Side-chain replacements in a minibinder against a Flavobacterium DUF2141 protein

The binder covers a surface made mostly of loops, with exposed aromatic, methionine and lysine side chains, on a DUF2141 domain-containing protein from Flavobacterium indicum. All structures and effects here come from prediction, and none is measured.

Target: MRNLIFFIILSFAMSSKAQNKLTIEVNGFNNDKGQLILGICDKEVQFLKEFTYKKIEKITNGKVLVVFDNIPSGEYAVSLFHDENNNNNLDTNEYGMPIEKFGFSNNAKGKFGPPKYNDAKISINQNTEIKISLN

Starting binder: MKYDDRIHSWYQPPDKDGLPRIVFLVKYRDPETGEIRWKQYGRIIVGPSYTEEELEEKYEKEYAKVEKIVKSE

The binder has 73 residues, so everything mentioned from Asn93 upward belongs to the target. The starting design is the current lead until a variant displaces it.

The first variant has glutamate in place of Gln12, lysine in place of Asp15 and tyrosine in place of Trp38. Gln12 hydrogen-bonds to the Tyr95 backbone, Asp15 has no steady contact, and Trp38 rests on Asn93 and Met97. The predicted consequence for complex formation is a loss. No reliable pose emerges, but the smaller ring may cover Met97 less well.

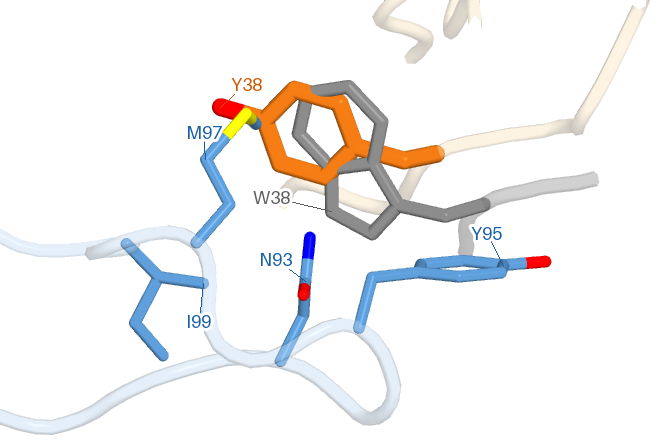
Tyrosine in place of Trp38 near Asn93, Tyr95, Met97 and Ile99, with the old side chain gray, the new one orange and target residues blue. Here and below, any dashes link polar atoms that lie close in one sampled model; the text counts only contacts that most of the models share.

Next come isoleucine in place of His8, methionine in place of Trp10 and isoleucine in place of Gln12. His8 touches Met97, while Trp10 lies against Gly96, Met97, Pro98 and Pro114 and hydrogen-bonds to the Gly96 backbone. Predicted affinity is greatly reduced, and the placement is uncertain. The new side chains cannot make the hydrogen bonds of Trp10 and Gln12, which probably contributes.

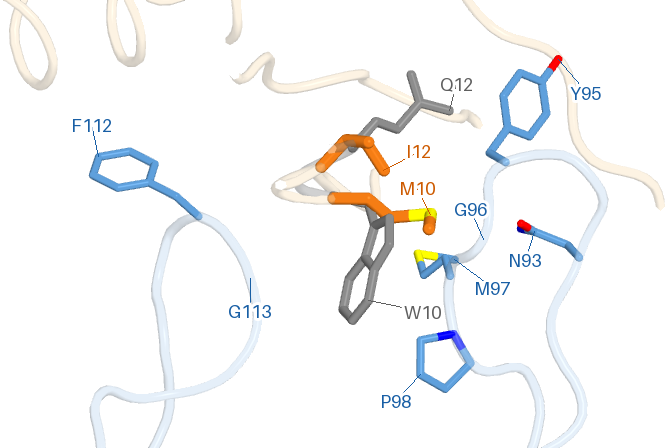
Methionine in place of Trp10 and isoleucine in place of Gln12, laid onto the earlier pose near Tyr95, Gly96 and Met97.

Another variant puts glutamine in place of Tyr3, tryptophan in place of Gln12 and proline in place of Glu52. Tyr3 has no steady partner, Gln12 bonds to Tyr95, and Glu52 forms a salt bridge with Lys116. For predicted binding, this is very harmful. With no dependable pose, I can only suspect the lost charge pair or crowding by tryptophan.

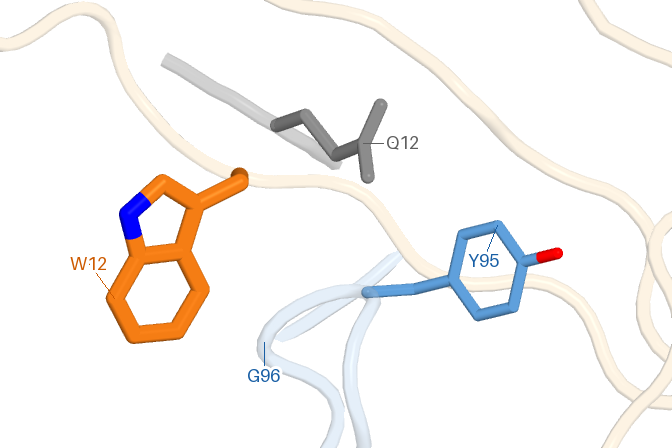
Tryptophan in place of Gln12, beside Tyr95 and Gly96.

Now take glycine in place of Val23, histidine in place of Leu55 and arginine in place of Tyr59. Val23 grazes Tyr95, and the two helix residues press on Phe112. The variant is predicted to associate less readily than the current lead. Its position is unresolved, though polar groups plausibly make poorer neighbors for a phenyl ring.

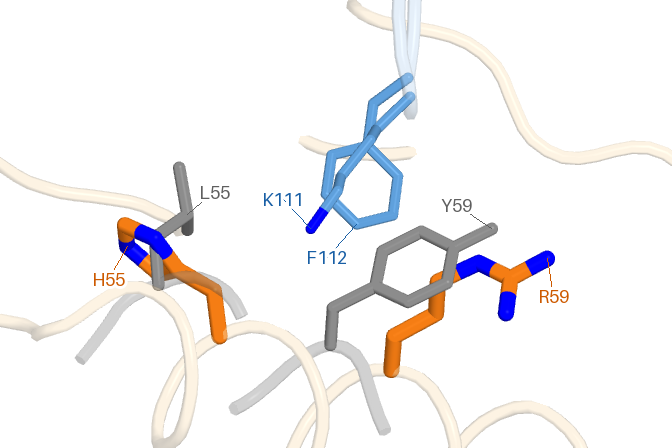
Arginine in place of Tyr59 and histidine in place of Leu55, with Lys111 and Phe112.

Glycine in place of Ser9 comes with aspartate in place of Glu52 and alanine in place of Leu55. The old residues meet the Lys111 backbone, Lys116 and Phe112, respectively. The modelled effect on binding is detrimental, with no clear docking. All three side chains shrink, perhaps leaving gaps.

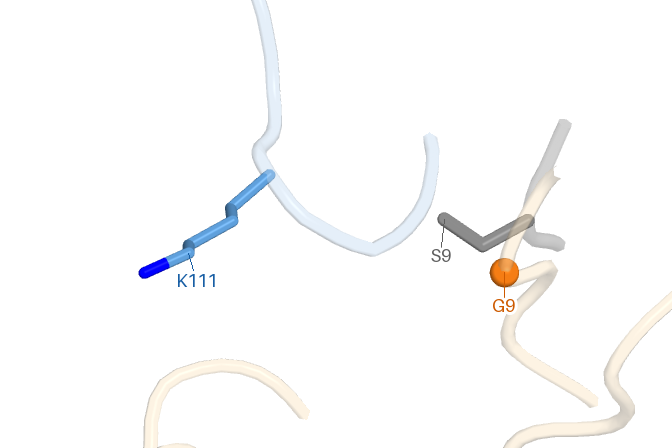
Glycine in place of Ser9, near Lys111.

Within the helix, a variant has isoleucine in place of Leu55, lysine in place of Glu56 and isoleucine in place of Glu60. Leu55 packs against Phe112, Glu56 brushes it, and Glu60 has no steady contact. With these replacements, the complex is expected to be much less stable. No pose is trustworthy, but a more positive helix may sit badly near Lys111.

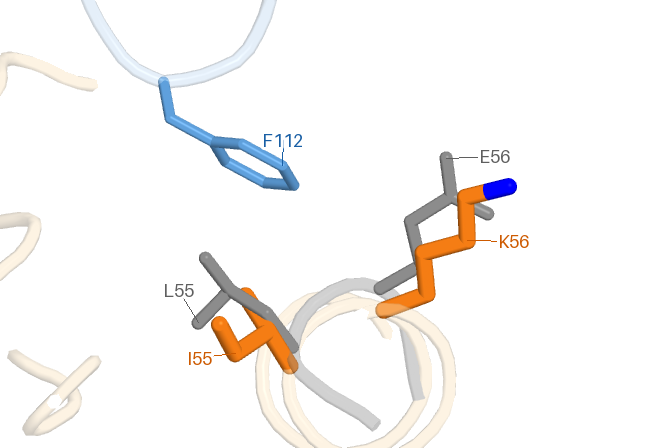
Isoleucine in place of Leu55 and lysine in place of Glu56, overlaid on the earlier pose beside Phe112.

Then there is glutamate in place of Met1, threonine in place of Tyr11 and glutamate in place of Gln12. Met1 has no steady partner, Tyr11 pairs backbone to backbone with Phe112, and Gln12 bonds to Tyr95. The predicted result is a gain, and this becomes the current lead. Thr11 keeps the pairing and adds a hydrogen bond to the Phe112 backbone, which its short hydroxyl-bearing side chain seems suited to reach. Glu12 trades its hydrogen bond for packing on Tyr95, Val23 settles against that ring too, and Glu1 stays free. The credit cannot be divided among them.

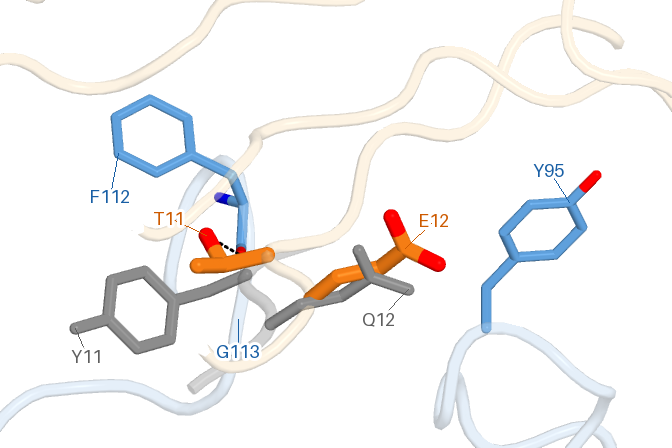
Threonine in place of Tyr11 and glutamate in place of Gln12, with Tyr95, Phe112 and Gly113.

On that background come valine in place of Ile22, valine in place of Leu25 and methionine in place of Leu55. Ile22 and Leu55 flank Phe112, while Leu25 spans Tyr95 and Met97. Predicted affinity is essentially unchanged, so the current lead stays. Val22 and Met55 still touch Phe112, and Val25 keeps Tyr95 but loses Met97. These sites apparently allow some variation among hydrophobic side chains.

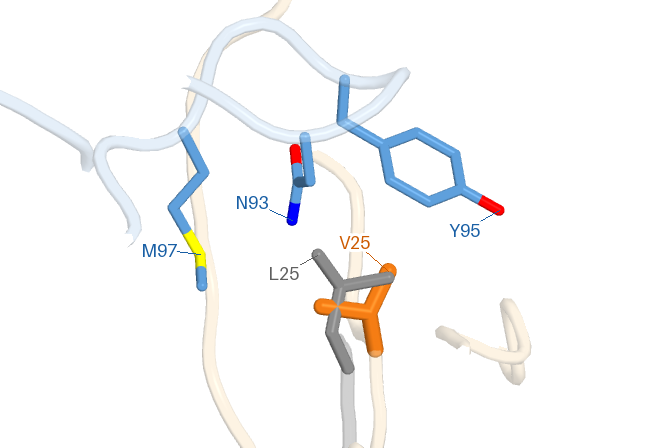
Valine in place of Leu25, near Asn93, Tyr95 and Met97.

Consider alanine in place of Glu52, arginine in place of Glu56 and lysine in place of Glu60. In the current lead, Glu52 pairs with Lys116 and the other two with Lys111. This is predicted to harm binding severely, and the binder finds no convincing position. The likely reason is that acidic partners vanish while positive charges arrive opposite a lysine.

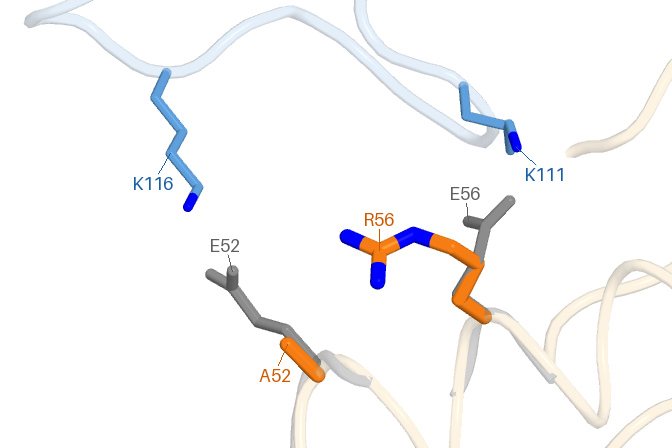
Arginine in place of Glu56 and alanine in place of Glu52, laid onto the earlier pose with Lys111 and Lys116.

The next set is lysine in place of Asp15, lysine in place of Gln40, isoleucine in place of Val46 and aspartate in place of Glu56. Gln40 leans on Tyr95, Glu56 pairs with Lys111, and the two loop residues have no steady contacts. The variant is predicted to associate more readily and becomes the current lead. Lys40 still meets Tyr95, Asp56 keeps the salt bridge, and Lys15 and Ile46 stay free, while Tyr3 loses a hydrogen bond to Lys111. These contacts do not explain the gain.

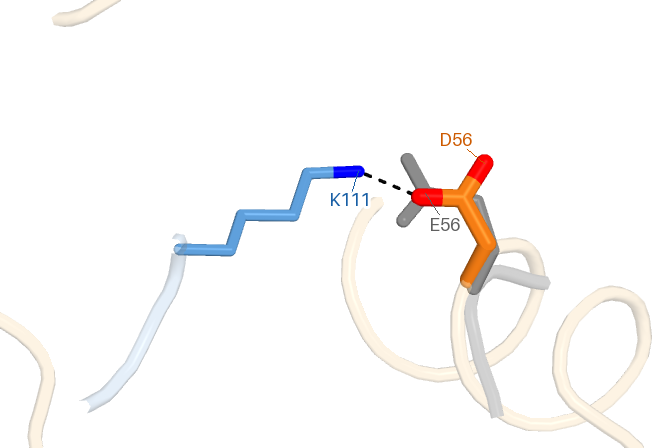
Aspartate in place of Glu56, with Lys111.

Leucine now goes in place of each of Trp10, Thr11 and Val23. Trp10 covers Gly96 through Pro98 plus Gly113 and Pro114, Thr11 bonds to Phe112, and Val23 touches Tyr95. For computed binding, this is strongly detrimental. The pose is undetermined, but leucine offers neither a broad ring nor a side-chain hydrogen bond.

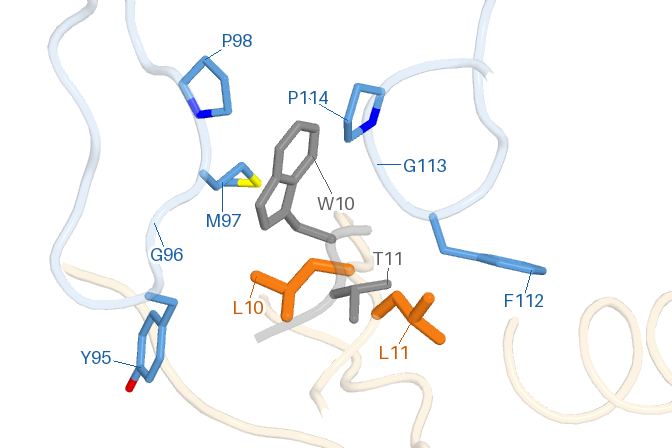
Leucine in place of Trp10 and Thr11, with Gly96, Met97, Pro98 and Phe112.

Another combination is alanine in place of Ile22, tyrosine in place of Leu25 and proline in place of Glu60. These positions contact Phe112, the Tyr95 and Met97 pair, and Lys111, respectively. The complex is expected to be far less stable, and no firm arrangement appears. Alanine may be too small, tyrosine too bulky, or proline disruptive to the helix.

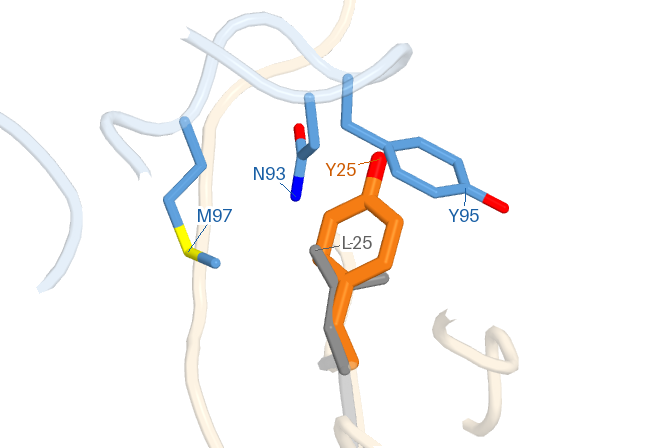
Tyrosine in place of Leu25, overlaid on the earlier pose near Asn93, Tyr95 and Met97.

Next are alanine in place of Ser9, phenylalanine in place of Trp10, valine in place of Ile22 and methionine in place of Leu25. Ser9 and Trp10 bond to the Lys111 and Gly96 backbones, Ile22 meets Phe112, and Leu25 meets Tyr95 and Met97. The prediction is a large loss, without a credible pose. Val22 is tolerated in an earlier variant, and my main suspect is phenylalanine, which lacks the indole NH.

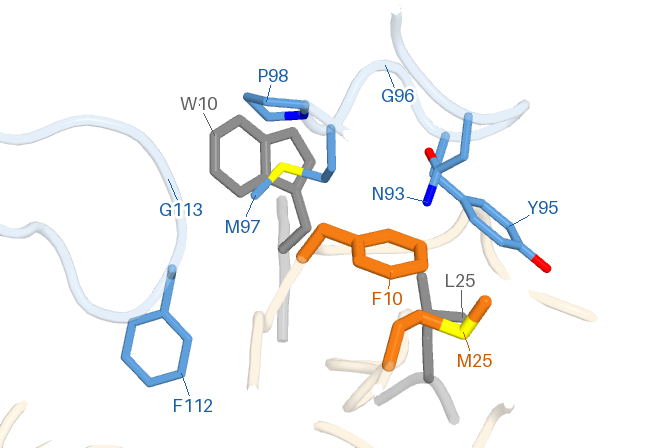
Phenylalanine in place of Trp10 and methionine in place of Leu25, near Tyr95, Gly96, Met97 and Pro98.

A further variant has lysine in place of Arg6, glutamine in place of Glu12, tyrosine in place of Trp38 and serine in place of Thr51. Glu12 touches Tyr95, Trp38 covers Asn93, Met97 and Ile99, and the others lack steady contacts. Predicted affinity is reduced. Gln12 regains its hydrogen bond and Tyr38 keeps the same neighbors, but Tyr59 and Glu60 lose hold of Lys111. Both variants with Tyr38 fall behind, suggesting that the larger ring fits better, although neither isolates it.

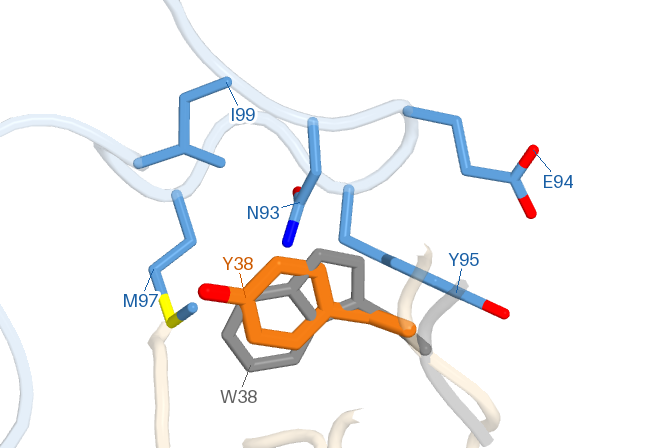
Tyrosine in place of Trp38, with Asn93, Glu94, Tyr95, Met97 and Ile99.

Now take tryptophan in place of Tyr3, lysine in place of Glu12, leucine in place of Ile22 and alanine in place of Leu25. Tyr3 skims Lys111, Glu12 meets Tyr95, Ile22 meets Phe112, and Leu25 bridges Tyr95 and Met97. The modelled harm to binding is large, and the docking is ambiguous. Alanine may remove packing that valine partly preserves.

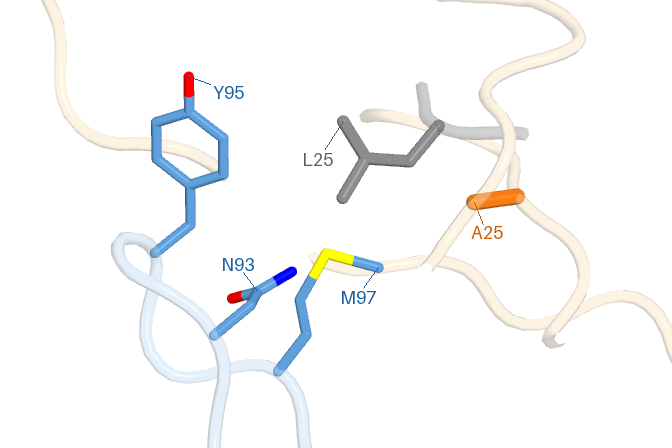
Alanine in place of Leu25, beside Asn93, Tyr95 and Met97.

Isoleucine in place of Ser9 accompanies threonine in place of Trp10 and asparagine in place of Glu60. Ser9 and Glu60 both engage Lys111, and Trp10 is anchored at Gly96. This variant is predicted to associate far less readily. No pose stands out, but threonine probably cannot fill the space the indole leaves.

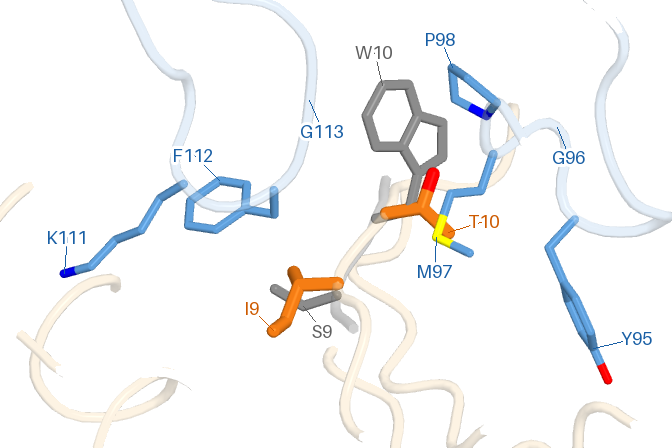
Threonine in place of Trp10 and isoleucine in place of Ser9, laid onto the earlier pose near Gly96, Met97, Lys111 and Phe112.

Then come leucine in place of Glu12, leucine in place of Val23 and arginine in place of Tyr59. The first two positions touch Tyr95, and Tyr59 lies against Lys111 and Phe112. The computed effect on binding is strongly detrimental. The binder shifts: Leu23 keeps Tyr95 but Leu12 only grazes it, and Arg59 retains only Phe112. Tyr3 and Ser9 move onto Phe112, Ser9 takes over the backbone pairing from Thr11, and Trp10 loses Gly113. Repulsion between Arg59 and Lys111 may contribute to this slip.

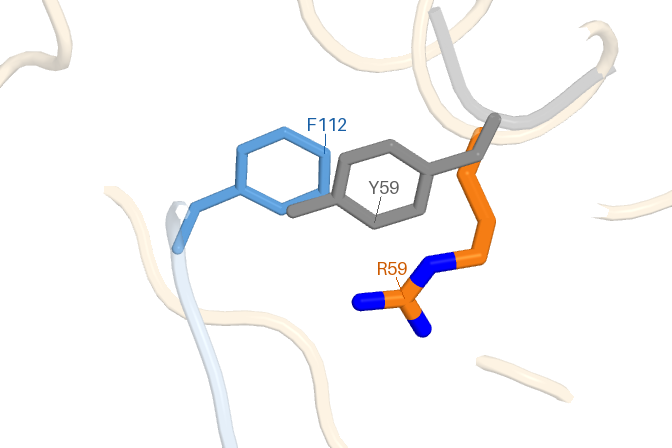
Arginine in place of Tyr59 beside Phe112, with the old binder laid onto the new pose.

Consider arginine in place of Tyr3, phenylalanine in place of both Trp10 and Ile22, and alanine in place of Glu60. Tyr3 brushes Lys111, Trp10 bonds to Gly96, Ile22 touches Phe112, and Glu60 pairs with Lys111. The complex is expected to be much less stable, with no well-defined pose. Losing the indole and an acid together is a plausible cause.

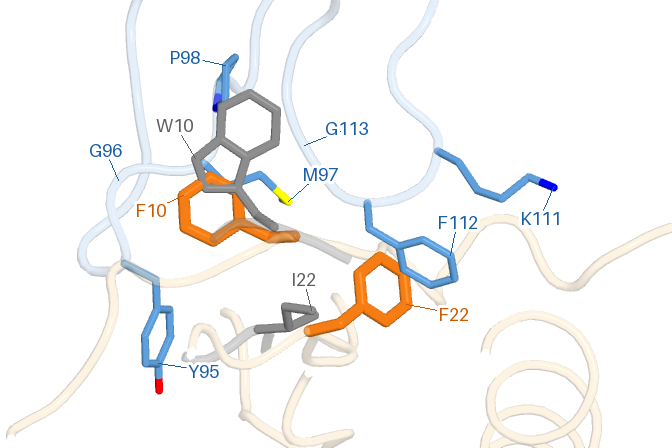
Phenylalanine in place of Trp10 and Ile22, with Gly96, Met97, Pro98 and Phe112.

Another variant has alanine in place of Ser9, glutamine in place of Pro13 and valine in place of Ile44. Ser9 bonds to the Lys111 backbone, Pro13 grazes Tyr95, and Ile44 has no steady contact. The predicted consequence is a gain, making this the current lead. Ala9 gives up the hydrogen bond and packs against Phe112, while Gln13 and Val44 make no lasting contact. A methyl group may suit that ring, though the other replacements could matter too.

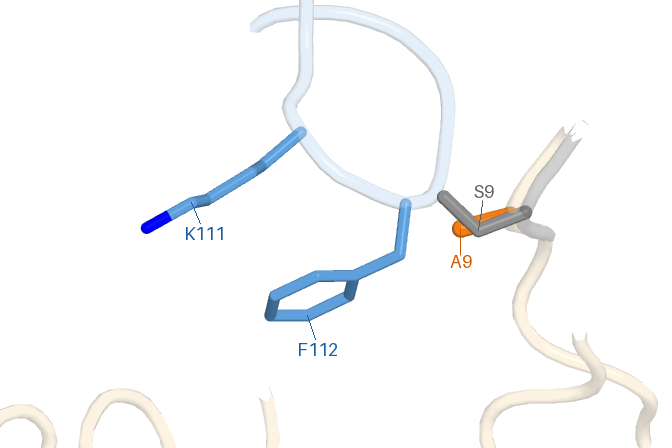
Alanine in place of Ser9, with Lys111 and Phe112.

That design is the best overall, with a confidently modelled interface and much better predicted binding than the start. It carries Glu1, Ala9, Thr11, Glu12, Gln13, Lys15, Lys40, Val44, Ile46 and Asp56.

Final binder: EKYDDRIHAWTEQPKKDGLPRIVFLVKYRDPETGEIRWKKYGRVIIGPSYTEEELDEKYEKEYAKVEKIVKSE

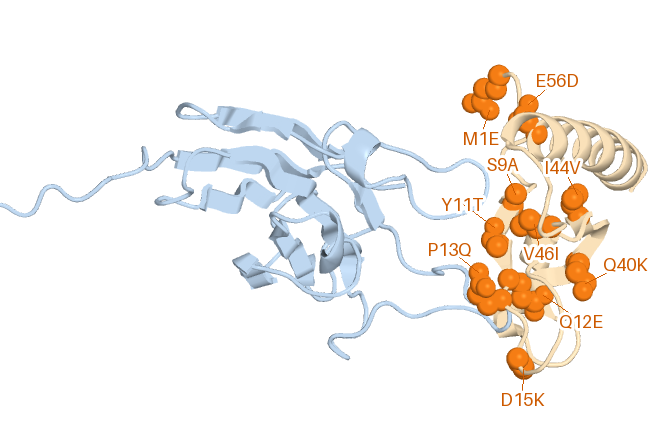
The whole final complex, with the target pale blue, the binder pale orange and side chains that differ from the start as orange spheres.

For this target, the predictions favor a first strand with tryptophan at position 10, bonded to Gly96 and spread over the neighboring methionine and prolines, and threonine at 11 paired with the Phe112 backbone. They favor nonpolar packing around Phe112 from Ala9, Ile22, Leu55 and Tyr59. Tyr95 and Met97 are covered by Val23, Leu25 and Trp38, helped by His8, Glu12 and Lys40. Acids at 52, 56 and 60 face Lys116 and Lys111.

Modest hydrophobic swaps at 22, 25 and 55 can be tolerated. The predictions argue against replacing Trp10, shrinking Trp38, cutting packing residues down to alanine or glycine, and putting proline or positive charge on the helix face. Since every variant combines replacements, these preferences for individual positions remain inferences.